Reshaping an antibody interface against a TusA family sulfurtransferase

The target is a TusA family sulfurtransferase from Thermosulfurimonas. Its binding site spans several strands, their neighboring loops and a little helix, mixing acidic side chains with exposed aromatic ones and a few basic residues.

Target sequence: MKFVEKMQADVTVDLVYRMCPMHLLEPEEFLKELEVGQILEILTDYDGALEDIPAWCARKGQEFLGLKEDEGFFRFYIKKVRDTEKHPELKK

Starting antibody Fv: VH: EVQLVESGGGLVQPGGSLRLSCAASGFTNNRINMHWVRQAPGKGLEWVAYISDEGDQTYYADSVKGRFTISADTSKNTAYLQMNSLRAEDTAVYYCARVPSSSSSGGLRGRYFAYWGQGTLVTVSS VL: DIQMTQSPSSLSASVGDRVTITCRASQSIDKWLAWYQQKPGKAPKLLIYSADNLNSGVPSRFSGSRSGTDFTLTISSLQPEDFATYYCQQRYGGPPTFGQGTKVEIK

Computed backbone of the complex, before any changes:
Amino acid sequence: MKFVEKMQADVTVDLVYRMCPMHLLEPEEFLKELEVGQILEILTDYDGALEDIPAWCARKGQEFLGLKEDEGFFRFYIKKVRDTEKHPELKK
Amino acid sequence: EVQLVESGGGLVQPGGSLRLSCAASGFTNNRINMHWVRQAPGKGLEWVAYISDEGDQTYYADSVKGRFTISADTSKNTAYLQMNSLRAEDTAVYYCARVPSSSSSGGLRGRYFAYWGQGTLVTVSS
Amino acid sequence: DIQMTQSPSSLSASVGDRVTITCRASQSIDKWLAWYQQKPGKAPKLLIYSADNLNSGVPSRFSGSRSGTDFTLTISSLQPEDFATYYCQQRYGGPPTFGQGTKVEIK
């Protein structure tokens, strides 16, 4: 697991103290609001994210930058390095 | 040595306001993360509020949302709980509490309150 | 929120007795449960974290275990300083929540 200091992110998604289905949310839903090169911060207290988020990044070809541990939750940082194949022109 | 010291408790009328302080000392960094946990007389423990390490995220129990505000002053290593629109059910000893830093388990030990202040009593009564 | 239900609410025991306190979670919380001891007029003290790990300085007569969503605190041989109220607390998901407490009294 790669640990980093708090990074400046372009989008922050706060999932801390959300009930049960946090592990069902995929980072791809949140990345669609970003441009390639931008950084997503996900805040969560779900321990499964320690495995799920890096694995998702590896599977989907996005860059996992690391996480910062706060007391009681984690800040995960993902860099969007791959754009949506179907509609690259719609982001212009 | 590490210490947490609460202050600001007292007697207040329903609908009134009170500001609690929690001063931290002896910790190796100026992180401002703090939890507030309260205990009504003769009752159990109830988590109240949390301010994150960076001070940029705040979280509240449903029972206090909209009425209580947690904040911090990094220059004083002090967290605050501003309590407004107080009700009789807010009568409790208020503790500030902090989790330890842990690198050995990826923050798992940082989930449990290893440091507690002595508590400050808030009484809401006519 | 995840509810933590402790049993019993109170018990009386003699020095030297084996004491068992149970905490049940309303859903799976993996191993993310802590036990606290609190004496009258004092702040709680962390005894056990992650279900079965003793906190630094806690006597070895204290132990924790897990079976599914049932968690147990055991004091193998009760000592005079162990008369207190004990709380469990989860930190798996949602806001931290505590059991209602178990008061251990001396006979």

The structures and binding changes are all computed rather than measured, reflecting how a model judges each variant's interface. Antibody residues carry HC for heavy chain or LC for light chain and are numbered sequentially along each chain; unprefixed residues belong to the target.

Initially, CDR-H2 lies across Asp14, Leu43 and Phe73, CDR-H1 meets Glu71, and CDR-L3 sits beside Tyr17. Each trial modifies the template, meaning the best design so far, and is compared with it.

Trial 1 makes HC Arg111Phe in CDR-H3, and predicted affinity is lower. The arginine has no steady target contact, and the variant cannot be placed reliably, so contacts do not explain the loss. One possibility is that positive charge helps near this acidic surface even without a fixed partner.

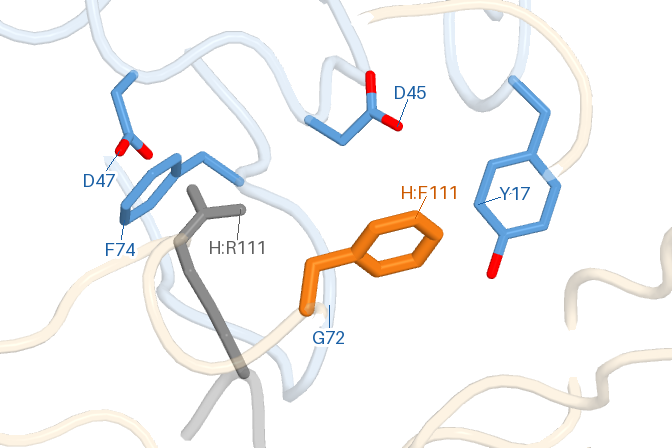
HC Arg111Phe near Asp45, Asp47 and Phe74, with the old side chain gray, the new one orange and target residues blue. In every panel, a dashed line is a polar contact in that particular model; only those that persist from model to model count as bonds in the text.

Trial 2 combines HC Gly106Ser, HC Arg111Pro and LC Gly94Ser, giving a poorer predicted binder. Both glycines only graze the target, and the variant's binding position is uncertain. Replacing glycines and adding proline restricts the backbone, which may disturb both CDR3 loops, but no single substitution can be blamed.

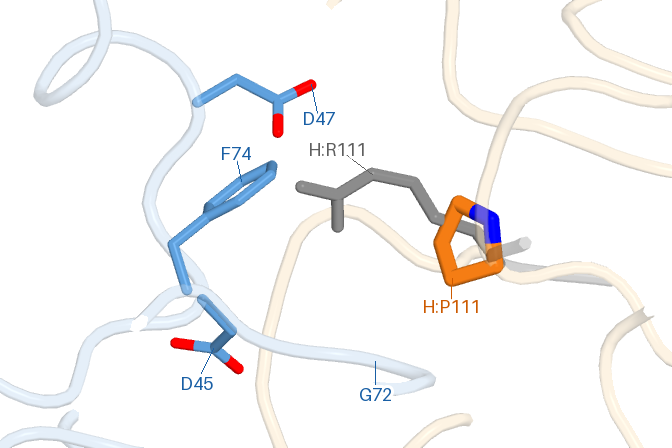
HC Arg111Pro near Asp45 and Asp47, with the variant laid onto the template's pose.

In trial 3, LC Gly93Ile is computed to be favorable. This CDR-L3 glycine only brushes Asp45, whereas isoleucine rests against Tyr46, and the backbone of neighboring LC Gly94 gains a hydrogen bond to Asp45. A hydrophobic side chain probably fills unused space beside the aromatic ring and steadies the loop. The substitution enters the template.

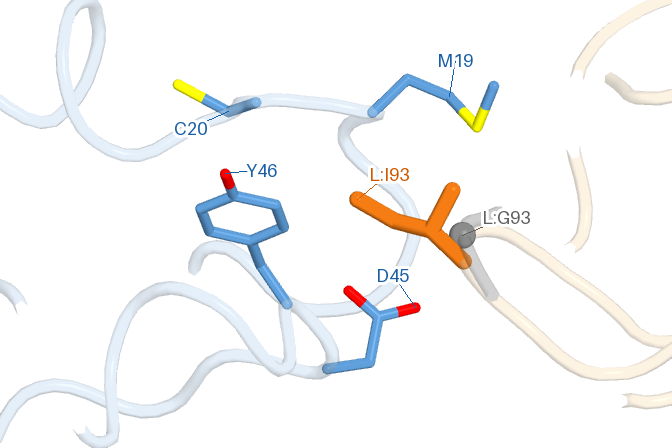
LC Gly93Ile beside Met19, Asp45 and Tyr46.

Trial 4 introduces HC Gln57Tyr in CDR-H2, and predicted affinity is much lower. The glutamine lies against Leu43 and Phe73; with tyrosine, no dependable arrangement emerges. Although those neighbors are hydrophobic, a rigid ring may fit poorly where a slender, flexible side chain sits comfortably.

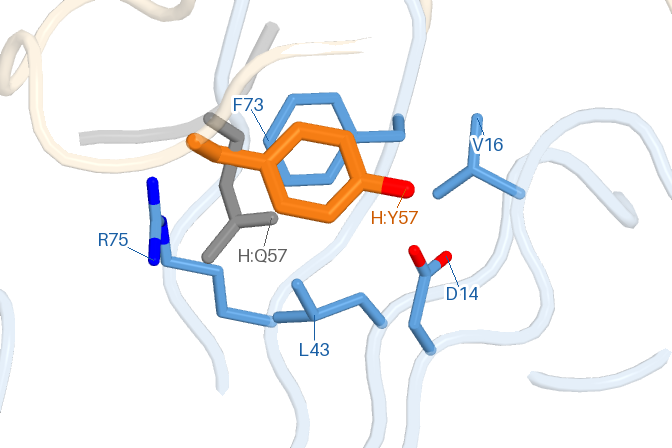
HC Gln57Tyr near Asp14, Leu43 and Phe73.

Trial 5 brings together HC Asp53Ser, HC Gln57Lys and HC Arg109Leu, yielding a better predicted binder. HC Asp53 holds a negative charge close to Asp70 and Glu71; serine removes it and hydrogen bonds to Asp70 through both side chain and backbone. HC Lys57 keeps the Leu43 contact and adds a salt bridge to Asp14. In CDR-H3, HC Leu109 gives up the arginine's salt bridge to Asp47 but settles against Asp45, Gly72, Phe73 and Phe74. Reduced repulsion, charge pairing and hydrophobic burial could each contribute. All three substitutions are carried forward.

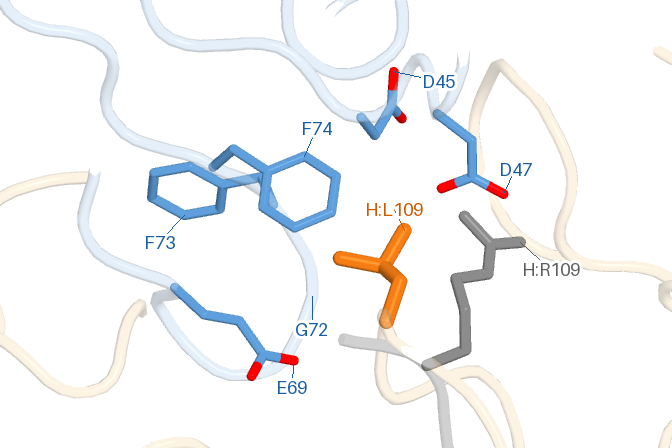
HC Arg109Leu among Asp45, Asp47, Gly72, Phe73 and Phe74.

With HC Arg31Lys, HC Ser102Tyr and LC Trp32Lys in trial 6, predicted affinity is about the same. HC Lys31 remains near the like charge of Lys68. HC Tyr102 leans on Phe3 and Glu69, with a backbone hydrogen bond to Glu69 replacing the serine's bond, and LC Lys32 pairs with Asp47. Meanwhile, HC Asp56 loses its salt bridge to Lys6, and HC Leu109 withdraws from Asp45 and Phe73. Gains and losses seem to cancel, and the template stays.

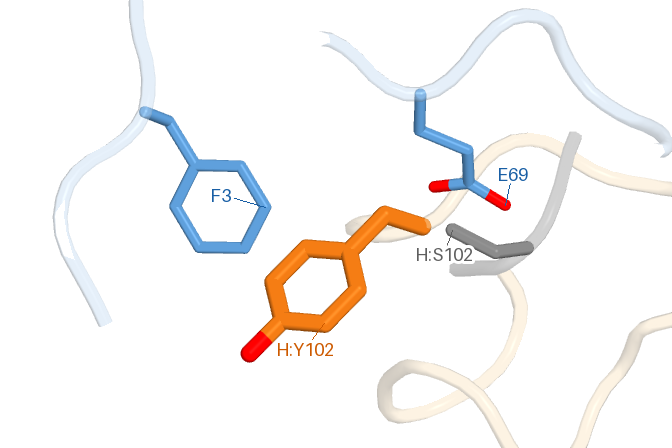
HC Ser102Tyr beside Phe3 and Glu69.

Trial 7, comprising HC Asn30Ser, HC Lys57Asn, HC Arg111Lys and LC Trp32Lys, is computed to be unfavorable. HC position 30 has no steady contact either way, HC Lys111 preserves the salt bridge that the template's arginine now makes to Asp47, and LC Lys32 adds its own. The likeliest cost is HC Asn57, which hydrogen bonds to Arg75 but leaves Asp14 and Leu43. Nearby, HC Ser53 and HC Glu54 also lose contacts, suggesting a wider loosening of CDR-H2.

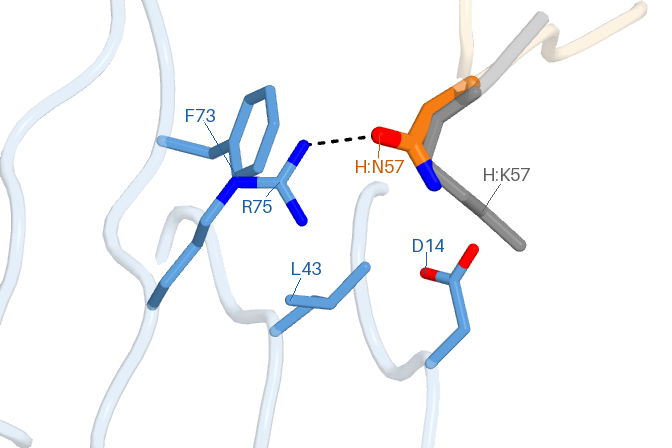
HC Lys57Asn near Asp14, Leu43 and Arg75.

Trial 8 makes HC Ser52Trp, HC Tyr59Trp, LC Arg91Glu and LC Tyr92Leu, producing a far poorer predicted binder. Its placement is unresolved, so the clues come from the template. There, HC Ser52 touches Phe73 and HC Tyr59 hydrogen bonds to Asp14, in spaces that tryptophans might overcrowd. LC Arg91 forms a salt bridge with Asp45, which glutamate would be expected to repel. LC Tyr92 makes only glancing contact.

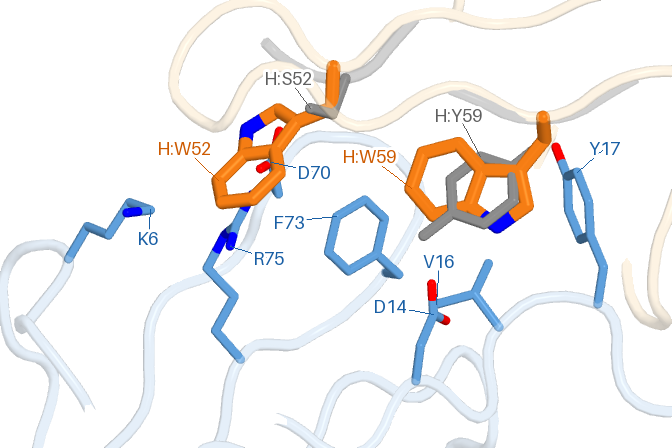
HC Tyr59Trp and HC Ser52Trp near Asp14, Tyr17 and Phe73, with the variant laid onto the template's pose.

In trial 9, HC Tyr59Phe alone is computed to be strongly unfavorable. The ring still lies against Val16 and Tyr17 and now touches Phe73, but its contact with Asp14, including the hydrogen bond, disappears. Elsewhere, HC Glu54 loses contact with Arg75, while LC Trp32 gains a hydrogen bond to Asp47. Because only a hydroxyl is removed, this is good evidence that its bond to Asp14 matters and that aromatic packing cannot replace it.

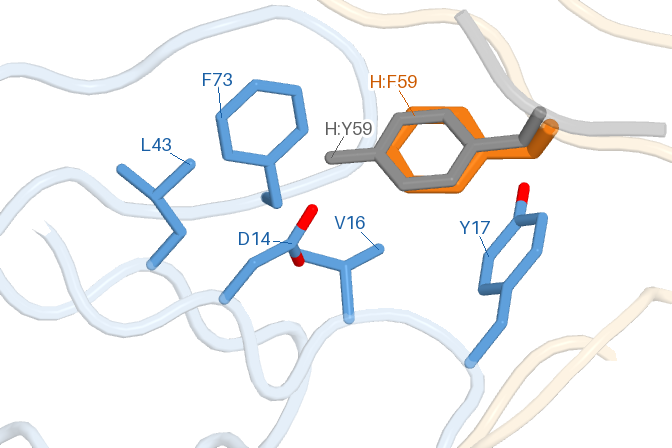
HC Tyr59Phe beside Asp14, Val16, Tyr17 and Phe73.

Trial 10 combines HC Glu54Gln, HC Arg111Asn and LC Arg91Ala, and predicted affinity is far lower. In the template, these residues form salt bridges with Lys68, Asp47 and Asp45, respectively. All the replacements are neutral, and the variant has no reliable modelled position. Losing charge pairs across the site is a plausible cause, although their separate costs are unknown.

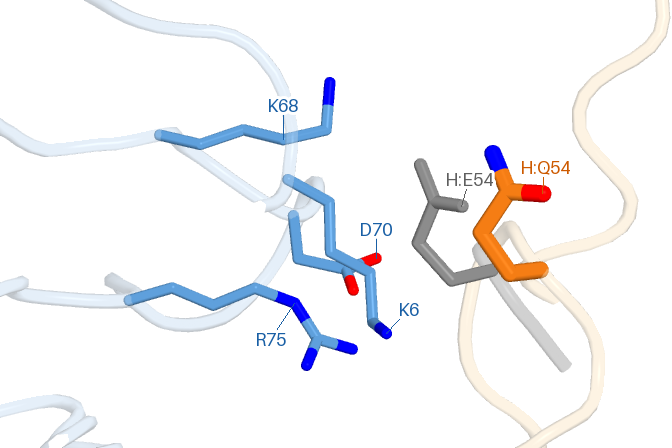
HC Glu54Gln near Lys6, Lys68 and Arg75, with the variant laid onto the template's pose.

HC Tyr59Arg, HC Gly110Ser, LC Ile93Leu and LC Gly94His make trial 11 a much poorer predicted binder. The new contacts cannot be read with confidence. Arginine could in principle pair with Asp14, but it lacks the tyrosine ring that covers Val16 and Tyr17. Leucine alters the shape that LC Ile93 now presents to Met19 and Tyr46, and the two glycines, which skim the target, acquire side chains needing room.

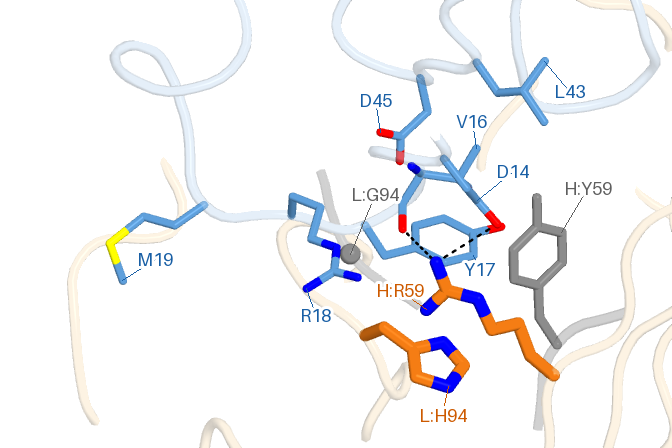
HC Tyr59Arg and LC Gly94His near Asp14, Tyr17, Met19 and Asp45.

Trial 12 introduces HC Lys57His, HC Arg98His, HC Leu108Ile and LC Pro95Ser, a set computed to be strongly unfavorable. HC His57 retains Leu43 but loses Asp14, as might be expected of a shorter, mostly neutral side chain. LC Ser95 scarcely reaches Tyr17, against which proline sits. HC positions 98 and 108 have little or no contact before or after. HC Ser52 also leaves Phe73, and HC Ser53 loses its backbone bond to Asp70, again suggesting a loosened CDR-H2.

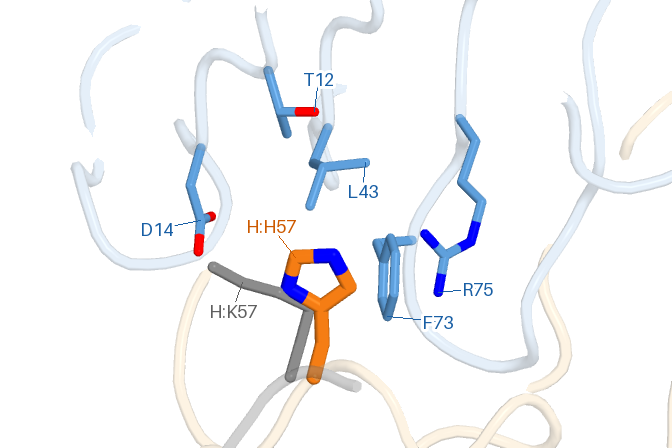
HC Lys57His near Asp14, Leu43 and Phe73.

For trial 13, with HC Asn33Lys, LC Arg91Tyr and LC Ile93Lys, predicted affinity is lower. HC Lys33 turns a hydrogen bond with Glu71 into a salt bridge. However, LC Tyr91 keeps none of the arginine's contacts with Tyr17, Asp45 and the Gly72 backbone, and LC Lys93 touches Met19 but no longer Tyr46. HC Arg111 switches from Asp47 to the vacated Asp45. The new charge pairs apparently cannot make up for what CDR-L3 loses.

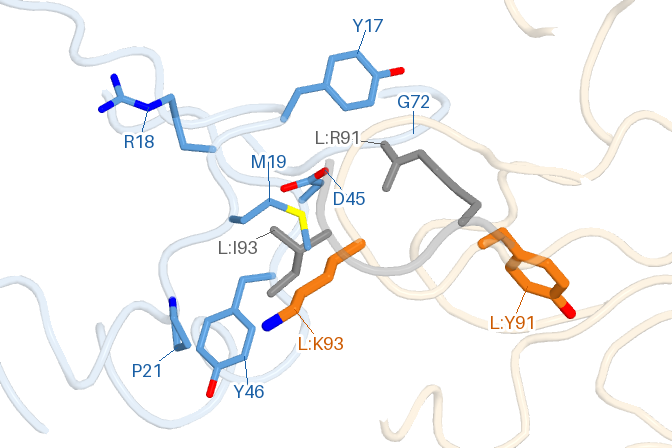
LC Ile93Lys and LC Arg91Tyr near Tyr17, Met19, Asp45 and Tyr46.

Trial 14 makes HC Glu54Ser, HC Gly110His, LC Arg91Leu and LC Ile93Val, and the result is a far poorer predicted binder. No trustworthy complex emerges. As in trial 10, the side chains pairing with Lys68 and Asp45 are removed, a likely shared cause. Histidine also adds bulk near Glu69 and Gly72, while valine offers less surface to Met19 and Tyr46.

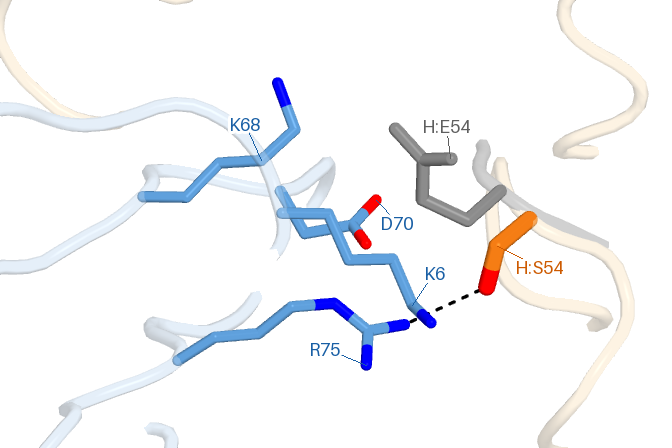
HC Glu54Ser near Lys6, Lys68, Asp70 and Arg75.

In trial 15, HC Asn33Lys, HC Leu109Ile and LC Ile93Gln are together computed to be highly unfavorable. The variant's position on the target is uncertain. Isoleucine branches closer to the backbone than leucine and may fit poorly against Phe73 and Phe74, while glutamine makes the contact with Met19 and Tyr46 more polar. HC Lys33 can pair with Glu71, as trial 13 shows, but is never isolated, so its effect remains unclear.

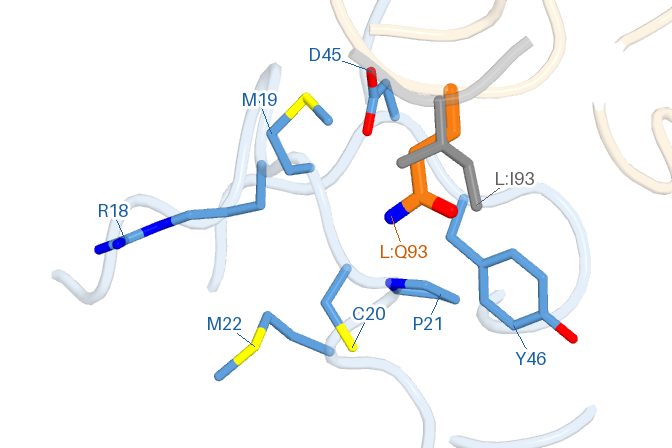
LC Ile93Gln beside Met19, Pro21 and Tyr46.

Trial 16 makes LC Trp32Lys alone in CDR-L1, leaving predicted affinity essentially unchanged. Tryptophan hardly meets Asp47, whereas lysine forms a salt bridge with it. Other contacts shift: HC Leu108 gains Phe74, but HC Leu109 loses Asp45 and Phe73, as in trial 6. Since Asp47 already has HC Arg111 as a partner, another positive charge may add little. The template keeps tryptophan.

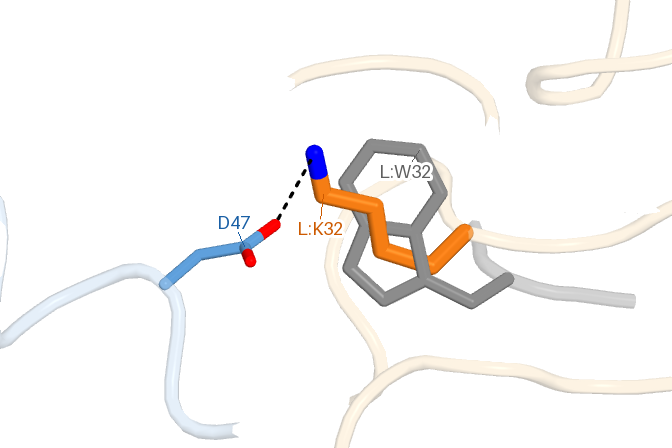
LC Trp32Lys beside Asp47.

Trial 17 combines HC Asn33Ala, HC Val99Ile, HC Ser104Glu and HC Gly110Ser, and predicted affinity is higher. HC Ala33 gives up a hydrogen bond to Glu71 but stays against it, while HC Ile99 makes firm contact with that glutamate where valine only grazes it. HC position 104 still has no steady partner, and HC position 110 remains marginal. Elsewhere, HC Ser53 meets Glu71, the HC Glu54 backbone bonds to Asp70, and HC Arg111 bonds to the Asp45 backbone. HC Arg31 escapes the like charge of Lys68, although HC Asp56 loses its salt bridge to Lys6. Shrinking one neighbor of Glu71 while enlarging another may seat that loop better, but no substitution is isolated. All four join the template.

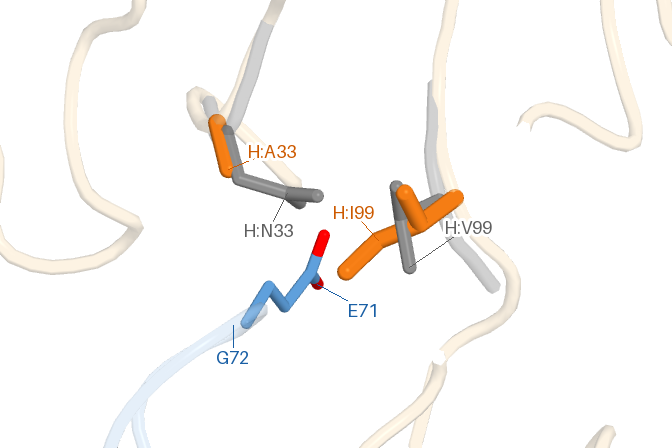
HC Asn33Ala and HC Val99Ile around Glu71 and Gly72.

Trial 18 makes HC Ser102Tyr alone, giving a poorer predicted binder. Serine hydrogen bonds to Glu69; tyrosine lies against Phe3 and Glu69 without that bond, or the backbone bond seen in trial 6. LC Trp32 gains contact with Asp47, while LC Pro95 leaves Tyr17. Keeping a hydrogen bond to Glu69 may distinguish the neutral earlier result from this one, although the surrounding sequences also differ. Serine stays.

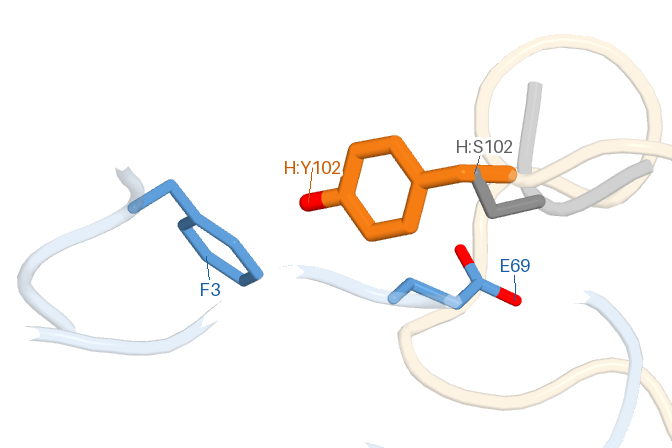
HC Ser102Tyr next to Phe3 and Glu69.

The best design overall is the template from trial 17, a far better predicted binder than the start, with a moderately confident modelled interface. It carries LC Gly93Ile together with HC Asn33Ala, HC Asp53Ser, HC Gln57Lys, HC Val99Ile, HC Ser104Glu, HC Arg109Leu and HC Gly110Ser.

Final design: VH: EVQLVESGGGLVQPGGSLRLSCAASGFTNNRIAMHWVRQAPGKGLEWVAYISSEGDKTYYADSVKGRFTISADTSKNTAYLQMNSLRAEDTAVYYCARIPSSSESGGLLSRYFAYWGQGTLVTVSS VL: DIQMTQSPSSLSASVGDRVTITCRASQSIDKWLAWYQQKPGKAPKLLIYSADNLNSGVPSRFSGSRSGTDFTLTISSLQPEDFATYYCQQRYIGPPTFGQGTKVEIK

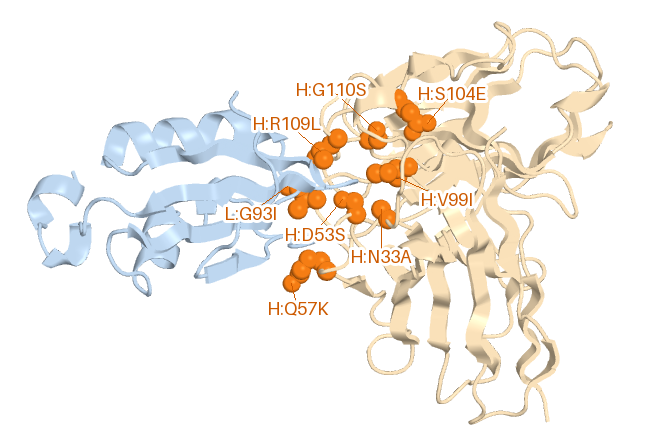
The final complex, with the target pale blue, the binder pale orange and side chains that differ from the start as orange spheres.

Against this target, the predictions favor a CDR-H2 that matches the local charges. Asp14 is best served by HC Tyr59, whose hydroxyl has the clearest support, and by a long, positive HC Lys57. Small, neutral HC Ser53 suits Asp70 and Glu71, while acidic HC Glu54 suits the basic patch around Lys68. In the CDR3 loops, LC Arg91 and HC Arg111 pair with Asp45 and Asp47, and HC Ser102 hydrogen bonds to Glu69.

Around these polar contacts, the predictions favor closely fitted aliphatic side chains: LC Ile93, which ends up against Met19 and Pro21, HC Leu109 against Phe73 and Phe74, and HC Ala33 with HC Ile99 around Glu71. Of these, only LC Ile93 is supported by a substitution made alone. The predictions disfavor rings at HC positions 57 and 111, removal of the HC Tyr59 hydroxyl, and combinations that strip the charge from HC Glu54, HC Lys57 or LC Arg91. An extra salt bridge does not by itself raise predicted affinity, so each new contact must be weighed against those it displaces.